# Side-chain replacements in a minibinder against a Hint domain protein

The target was a Hedgehog/Intein (Hint) domain-containing protein from Pseudomonadota.

Target sequence: MTDRFASRHATLTSPAYDGFPITTSDAAPVLEVTRAIYVGVAGDLTTTFASGETVTFQNVAAGTILPIRISHVLATGTTADALVGLI

Starting binder sequence: SNMSYLGFSEEEMKDLSEFGKTIDKIFKAVKRGEKSLEEALEEIMPELERLKKEGKIKQAFLGLLSIYQLIRKDPEKGEKLWRELLKAMFENQ

Predicted starting complex, target first:
Amino acid sequence: MTDRFASRHATLTSPAYDGFPITTSDAAPVLEVTRAIYVGVAGDLTTTFASGETVTFQNVAAGTILPIRISHVLATGTTADALVGLI
Amino acid sequence: SNMSYLGFSEEEMKDLSEFGKTIDKIFKAVKRGEKSLEEALEEIMPELERLKKEGKIKQAFLGLLSIYQLIRKDPEKGEKLWRELLKAMFENQ
Repeated sequence: MTDRFASRHATLTSPAYDGFPITTSDAAPVLEVTRAIYVGVAGDLTTTFASGETVTFQNVAAGTILPIRISHVLATGTTADALVGLI
Repeated sequence: SNMSYLGFSEEEMKDLSEFGKTIDKIFKAVKRGEKSLEEALEEIMPELERLKKEGKIKQAFLGLLSIYQLIRKDPEKGEKLWRELLKAMFENQ
């Protein structure tokens, strides 16, 4: 059994970068307005910007990090997948 | 570049791009019914373990979050597979 306190100093400060998984939704916003989105599976990406504008990015390549500040990733119009919001 | 202002080096961006290409290929095959989710994870695990072994913790973590989105879509197997993946990534080896 791993001693949680013994390992805290070296490895528990996890990635220097905060991220959260994104589930597409036509209604619910993402957990937090992003600084960027990582796209794991290529496809179209329909997002609503923090400003309120909705845009579809066509044919976003796998492994792309888009530096966009969005409040929503819509299920309608999104075929990209394995999305991670970066903050 | 934009990626630099987000705290990503060119090497990190390359690693994440290559990982994304692997995920894209594998999980499109799952979506088409050509592979099981278990088979897909067996193909991906070596890539995650290599990133961790090379000390590329940021890339491994982001890759893991990306895969989570695909795994959790399976209501019967997803939780078990996720726990197995976390065990493989974070247990001392």

All structures and effects on binding described here were computed, not measured.

## Design 1: I57A

Binder residue I57, in helix 3, had no consistent contact with the target. Replacing it with alanine increased predicted affinity, and I57A was carried forward. The alanine only grazed target Y17, so direct contacts did not explain the gain.

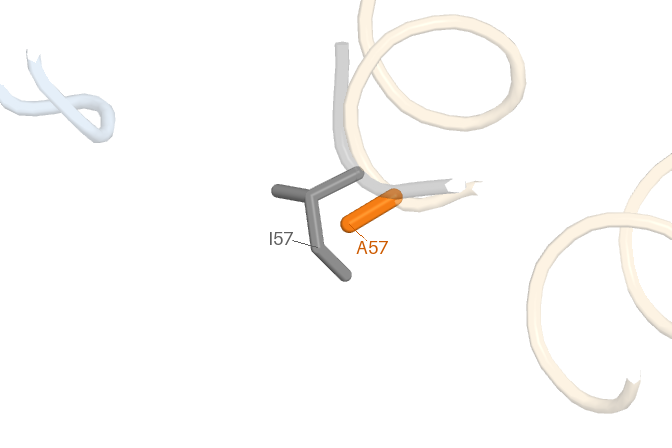
The I57A site, with the old side chain in gray and the new one in orange; target residues, blue in close-ups, are too distant to appear here. Here and below, any dashes link polar atoms that lie close in one sampled model; the text follows the consensus of the predictions, so the two can differ.

## Design 2: K73G

Glycine replaced binder K73 in helix 3, which had formed a salt bridge with target D81. Predicted binding was essentially unchanged, and design 1 remained the best design so far. G73 made no lasting target contact, while binder S66 lost its hydrogen bond to the target A82 backbone and binder Q69 left target P21. The salt bridge apparently contributed little, as is common when water competes for the charges.

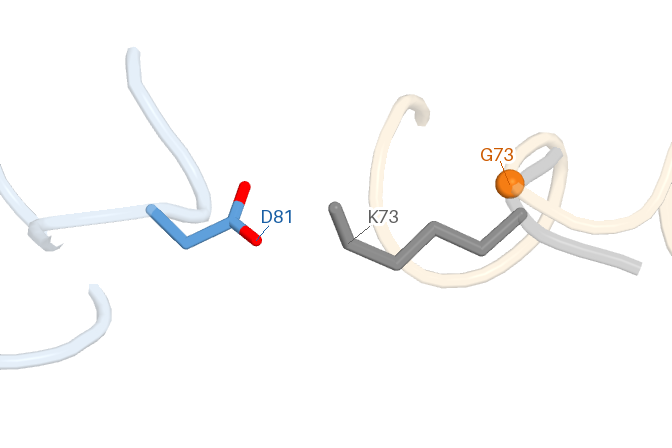
K73G beside target D81.

## Design 3: S17A and L65A

Two binder residues became alanine: S17 in helix 1, which had brushed target A62 and G63, and L65 in helix 3, which had rested on target strand residues G19 and V84. The pair was computed to be unfavorable and was dropped. No reliable binding arrangement emerged. Loss of the leucine's hydrophobic packing was a plausible cause, although the two effects were not separated.

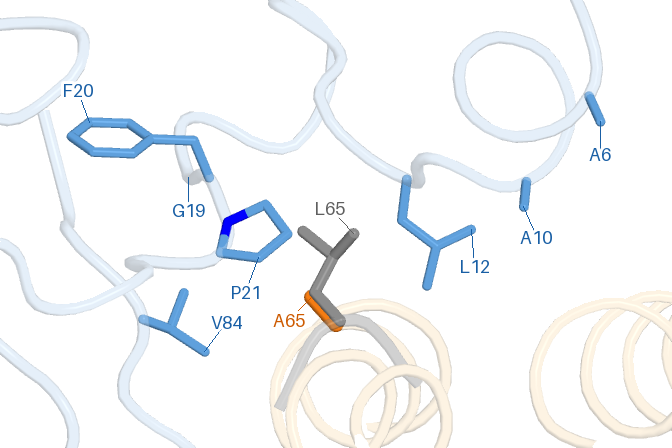
L65A among target residues including G19, F20, P21 and V84.

## Design 4: L6Y and S17Y

Tyrosine replaced both binder L6, a loop residue lying against target R35 and P67, and binder S17, at the edge of target A62 and G63. Together they were predicted to boost binding, and both entered the best design so far.

Binder Y6 contacted target A36 and P67, and binder Y17 settled against target G63, although binder S66 lost its hydrogen bond to the target A82 backbone. A ring can cover the exposed backbone of a glycine, which may have helped, but the gain could have come from either tyrosine.

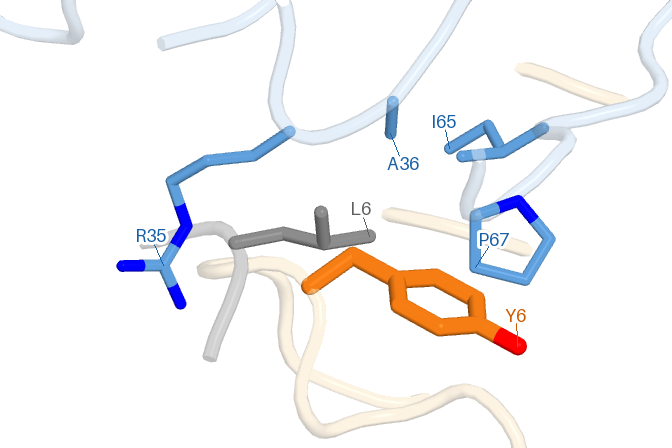
L6Y with target R35, A36, I65 and P67.

## Design 5: L16I and D24T

This design combined L16I and D24T in binder helix 1. L16 had engaged target Y38 through packing and a backbone hydrogen bond. D24 had touched target V41 and A62 and hydrogen-bonded to the backbone of target A42.

Predicted affinity decreased sharply, and neither replacement was kept. The binder could not be placed with confidence. Both new side chains branch close to the backbone, which suits helices poorly, and threonine lacks the carboxylate, so either might have been responsible.

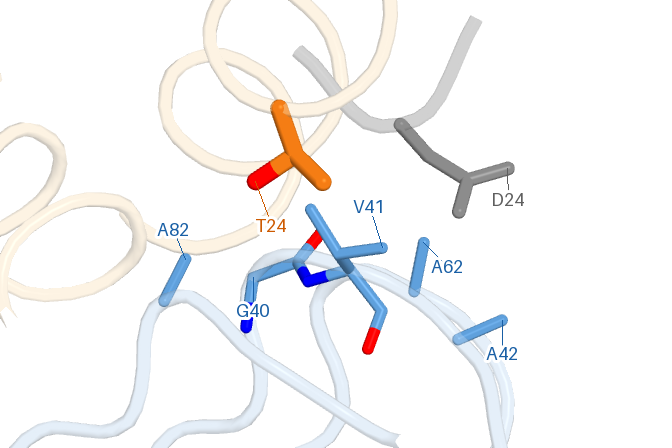
D24T, overlaid on the earlier design's pose, near target V41, A42 and A62.

## Design 6: S66E and Q69R

Binder helix 3 received two charged replacements, S66E and Q69R. S66 had sat against target Y38 and A82, while Q69 had lain along target P21, I22 and T23, hydrogen-bonding to T23 and the I22 backbone. The design was far inferior by the score and was set aside. It gave no dependable complex, perhaps because one or both of the longer, charged side chains did not fit.

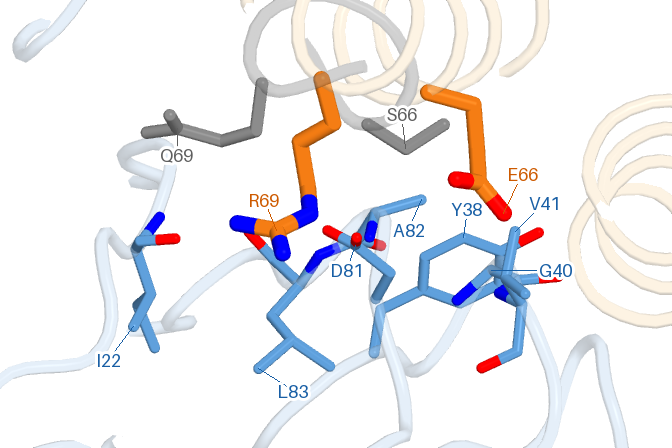
S66E and Q69R, superimposed on the earlier design's pose, with target residues including I22, Y38, D81 and A82.

## Design 7: Y6L and Y68Q

Binder Y6, which had touched target A36 and P67, returned to leucine, and binder Y68 in helix 3, which had leaned on target P21, became glutamine. The combination was computed to be favorable relative to design 4, and both replacements were retained.

L6 now met target R35, and Q68 preserved the contact with target P21. Binder L62 gained packing against target L86, while binder Q69 stopped packing against target I22 and T23. Neither aromatic ring seemed necessary, though the individual effects remained unresolved.

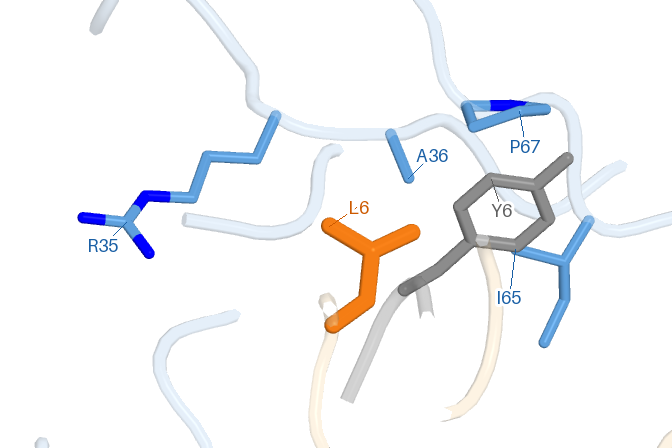
Y6L with target R35, A36, I65 and P67.

## Design 8: Q69S

Binder Q69 in helix 3, still hydrogen-bonded to target T23, was shortened to serine. Predicted affinity increased greatly, making this the best design so far.

S69 hydrogen-bonded to target D81 instead. Nearby, binder F27 in helix 1 came to rest on target V41, D81 and A82, while binder L70 left D81 and A82 and binder K73 lost its salt bridge. The smaller side chain may have let this patch repack around the phenylalanine while supplying a polar partner for the aspartate.

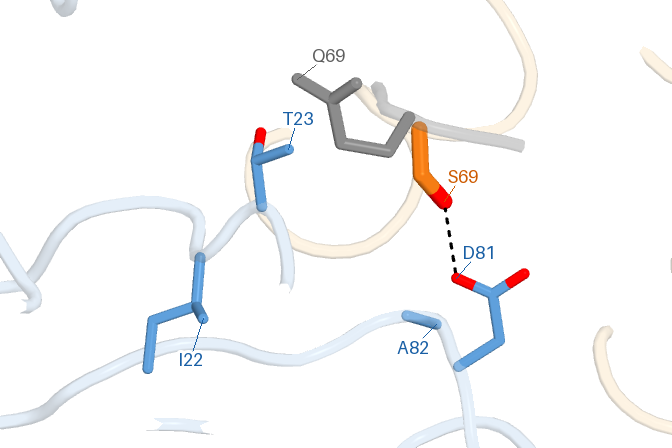
Q69S with target I22, T23, D81 and A82.

## Design 9: S66R

Arginine replaced binder S66, the helix 3 residue nestled against target Y38 and A82. This was predicted to diminish binding severely and was not adopted. No convincing bound structure was obtained. The site probably had room only for a small side chain, an explanation that would also fit the oppositely charged glutamate in design 6.

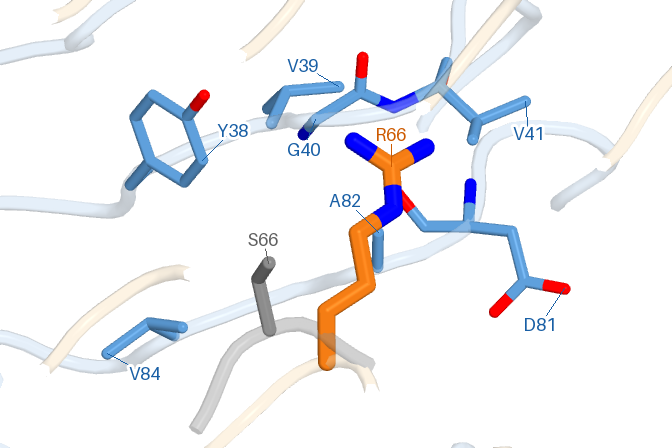
S66R, laid onto the earlier design's pose, among target residues including Y38, A82 and V84.

## Design 10: Q68M

Binder Q68, in helix 3 against target P21, became methionine. The replacement was expected to hurt binding, so glutamine stayed.

M68 still touched target P21, and binder Y5, K28 and S66 gained hydrogen bonds to the target backbone. However, binder F27 lost target D81 and A82, and binder S69 lost its hydrogen bond to D81. These losses may have outweighed the new bonds.

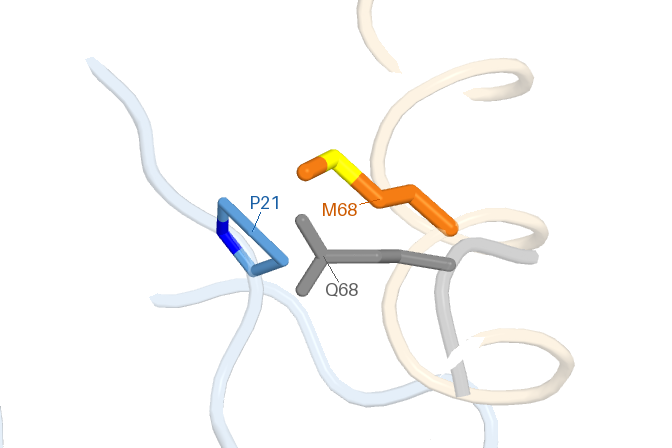
Q68M beside target P21.

## Design 11: D24V and L86N

Valine replaced binder D24 in helix 1, which had contacted target V41, A62 and the A42 backbone. Asparagine replaced binder L86 in helix 4, which had no regular target partner. The pair was computed to be highly unfavorable and was discarded.

The binding arrangement became uncertain. Valine cannot accept a side-chain hydrogen bond, and design 5 had also lost this carboxylate, but L86N might have disturbed the binder's own fold.

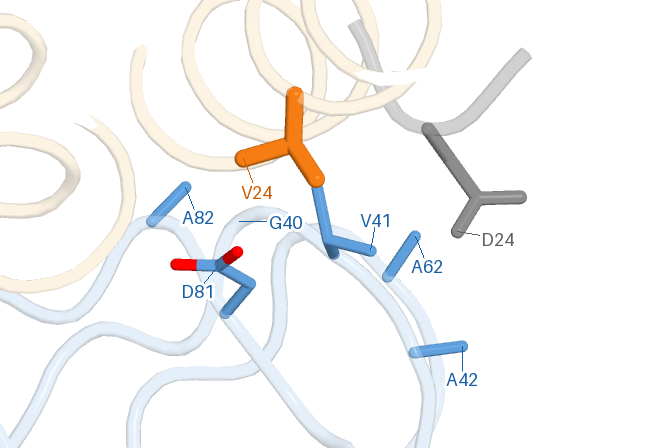
D24V, overlaid on the earlier design's pose, near target V41, A42 and A62.

## Design 12: Y5F

Binder Y5, a loop residue lying on target P67, became phenylalanine, losing only its hydroxyl. Predicted affinity decreased, and tyrosine was retained. F5 touched both target I65 and P67, but binder F27 withdrew from target V41, D81 and A82 as binder L70 and K73 resumed their earlier contacts. That exchange may have been the cost, although the local contacts did not explain why it occurred.

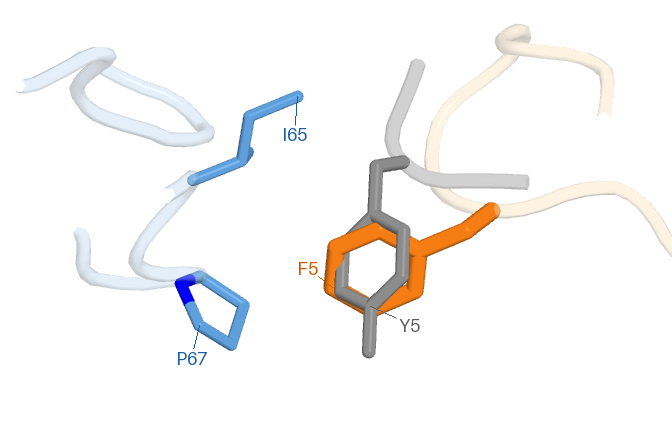
Y5F with target I65 and P67.

## Design 13: L16F and S66E

The replacements L16F in binder helix 1 and S66E in helix 3 altered two partners of target Y38, the serine having also touched target A82. They were predicted to diminish binding greatly and were not kept. The complex could not be modelled reliably. Crowding around target Y38 was a likely cause, and either larger side chain could have produced it.

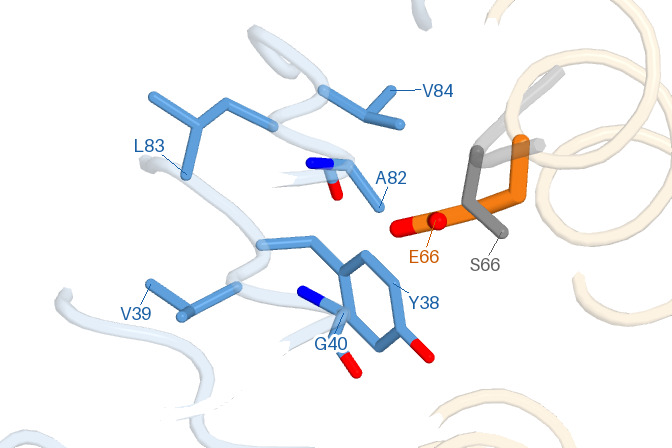
S66E among target residues including Y38, A82 and V84.

## Design 14: K58Y and E91M

Binder K58 in helix 3, which had lain against target Y17, became tyrosine, and binder E91 in helix 4, without a stable target contact, became methionine. By the score, this design was inferior to design 8, which remained the best design so far.

Y58 merely skimmed target A16, and M91 found no partner. Binder F61 also lost target Y17, although binder K73 regained its salt bridge. Poorer coverage of the target tyrosine offered an explanation, but E91M could have contributed.

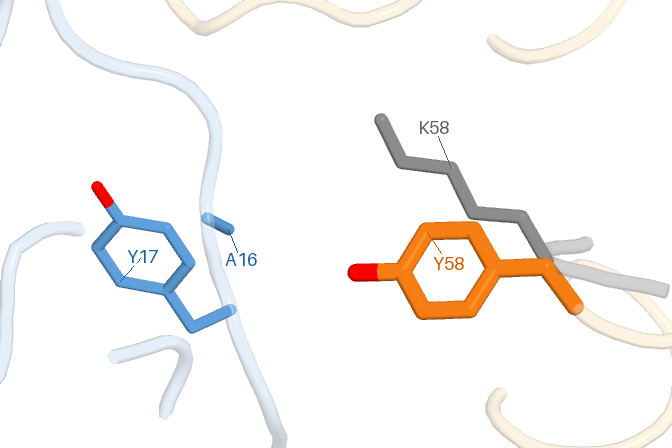
K58Y with target A16 and Y17.

## Design 15: L62K and L86H

Lysine replaced binder L62 in helix 3, which had touched target L86. Histidine replaced the binder's own L86 in helix 4, which had no persistent target contact. Predicted affinity decreased steeply, and both were dropped. No trustworthy placement resulted. A charge facing a hydrophobic strand, weaker packing within the binder, or both could have been the cause.

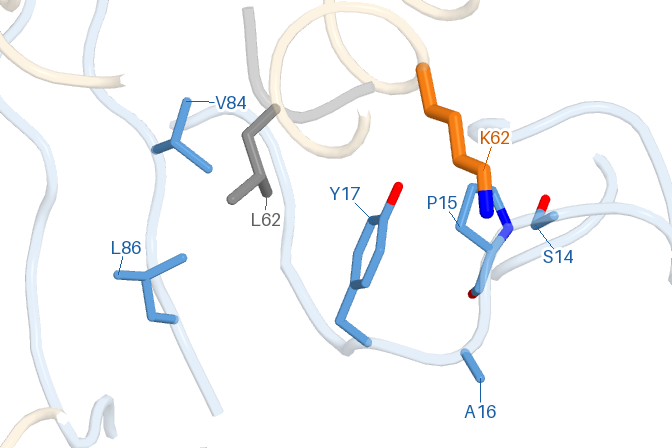
L62K, superimposed on the earlier design's pose, with target residues including Y17, V84 and L86.

## Design 16: G20A

Binder G20 in helix 1, whose backbone had hydrogen-bonded to target Y38, became alanine. The added methyl group was expected to hurt binding badly, and glycine was kept.

A20 pressed against target Y38, G40 and A62, and the binder shifted. Binder F27 lost target V41, D81 and A82, while binder L70 regained A82 and binder K73 its salt bridge. Glycine probably allowed a closer approach of the helix than even alanine could.

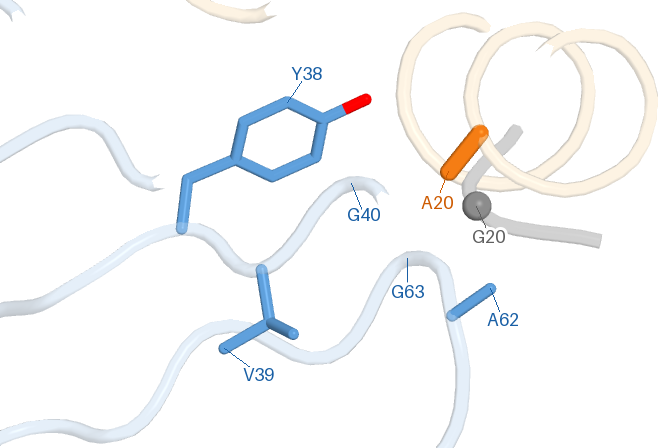
G20A with target Y38, V39, G40, A62 and G63.

## The best design and what the predictions favored

Design 8 was the best overall, with far higher predicted affinity than the start and a confidently modelled interface. It carried S17Y, I57A, Y68Q and Q69S, position 6 having returned to leucine.

Final binder sequence: SNMSYLGFSEEEMKDLYEFGKTIDKIFKAVKRGEKSLEEALEEIMPELERLKKEGKAKQAFLGLLSIQSLIRKDPEKGEKLWRELLKAMFENQ

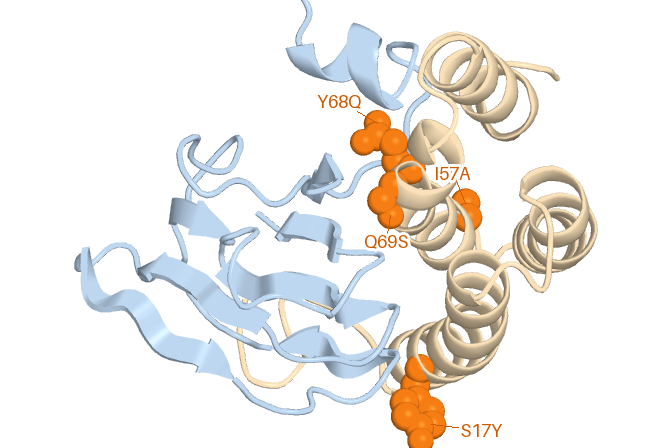
The final complex, with the target in pale blue, the binder in pale orange and side chains differing from the start as orange spheres.

The predictions favored small binder residues at the center of the interface: G20 and S66 against target Y38, and S69 as a short polar partner for target D81. Alanine was also preferred to isoleucine at binder position 57. Packing of binder F27 on target V41, D81 and A82 accompanied the best result, whereas the binder K73 salt bridge appeared dispensable. Binder Y5 was favored over phenylalanine, and Q68 over methionine.

Paired replacements gave more tentative support to binder leucines 16, 62 and 65 on the target strands, a carboxylate at binder position 24 for the target A42 backbone, binder Y17 over target G63, and binder K58 alongside target Y17. The predictions argued most clearly against added bulk at binder positions 20 and 66, and less directly against polar replacements at binder positions 62 and 86.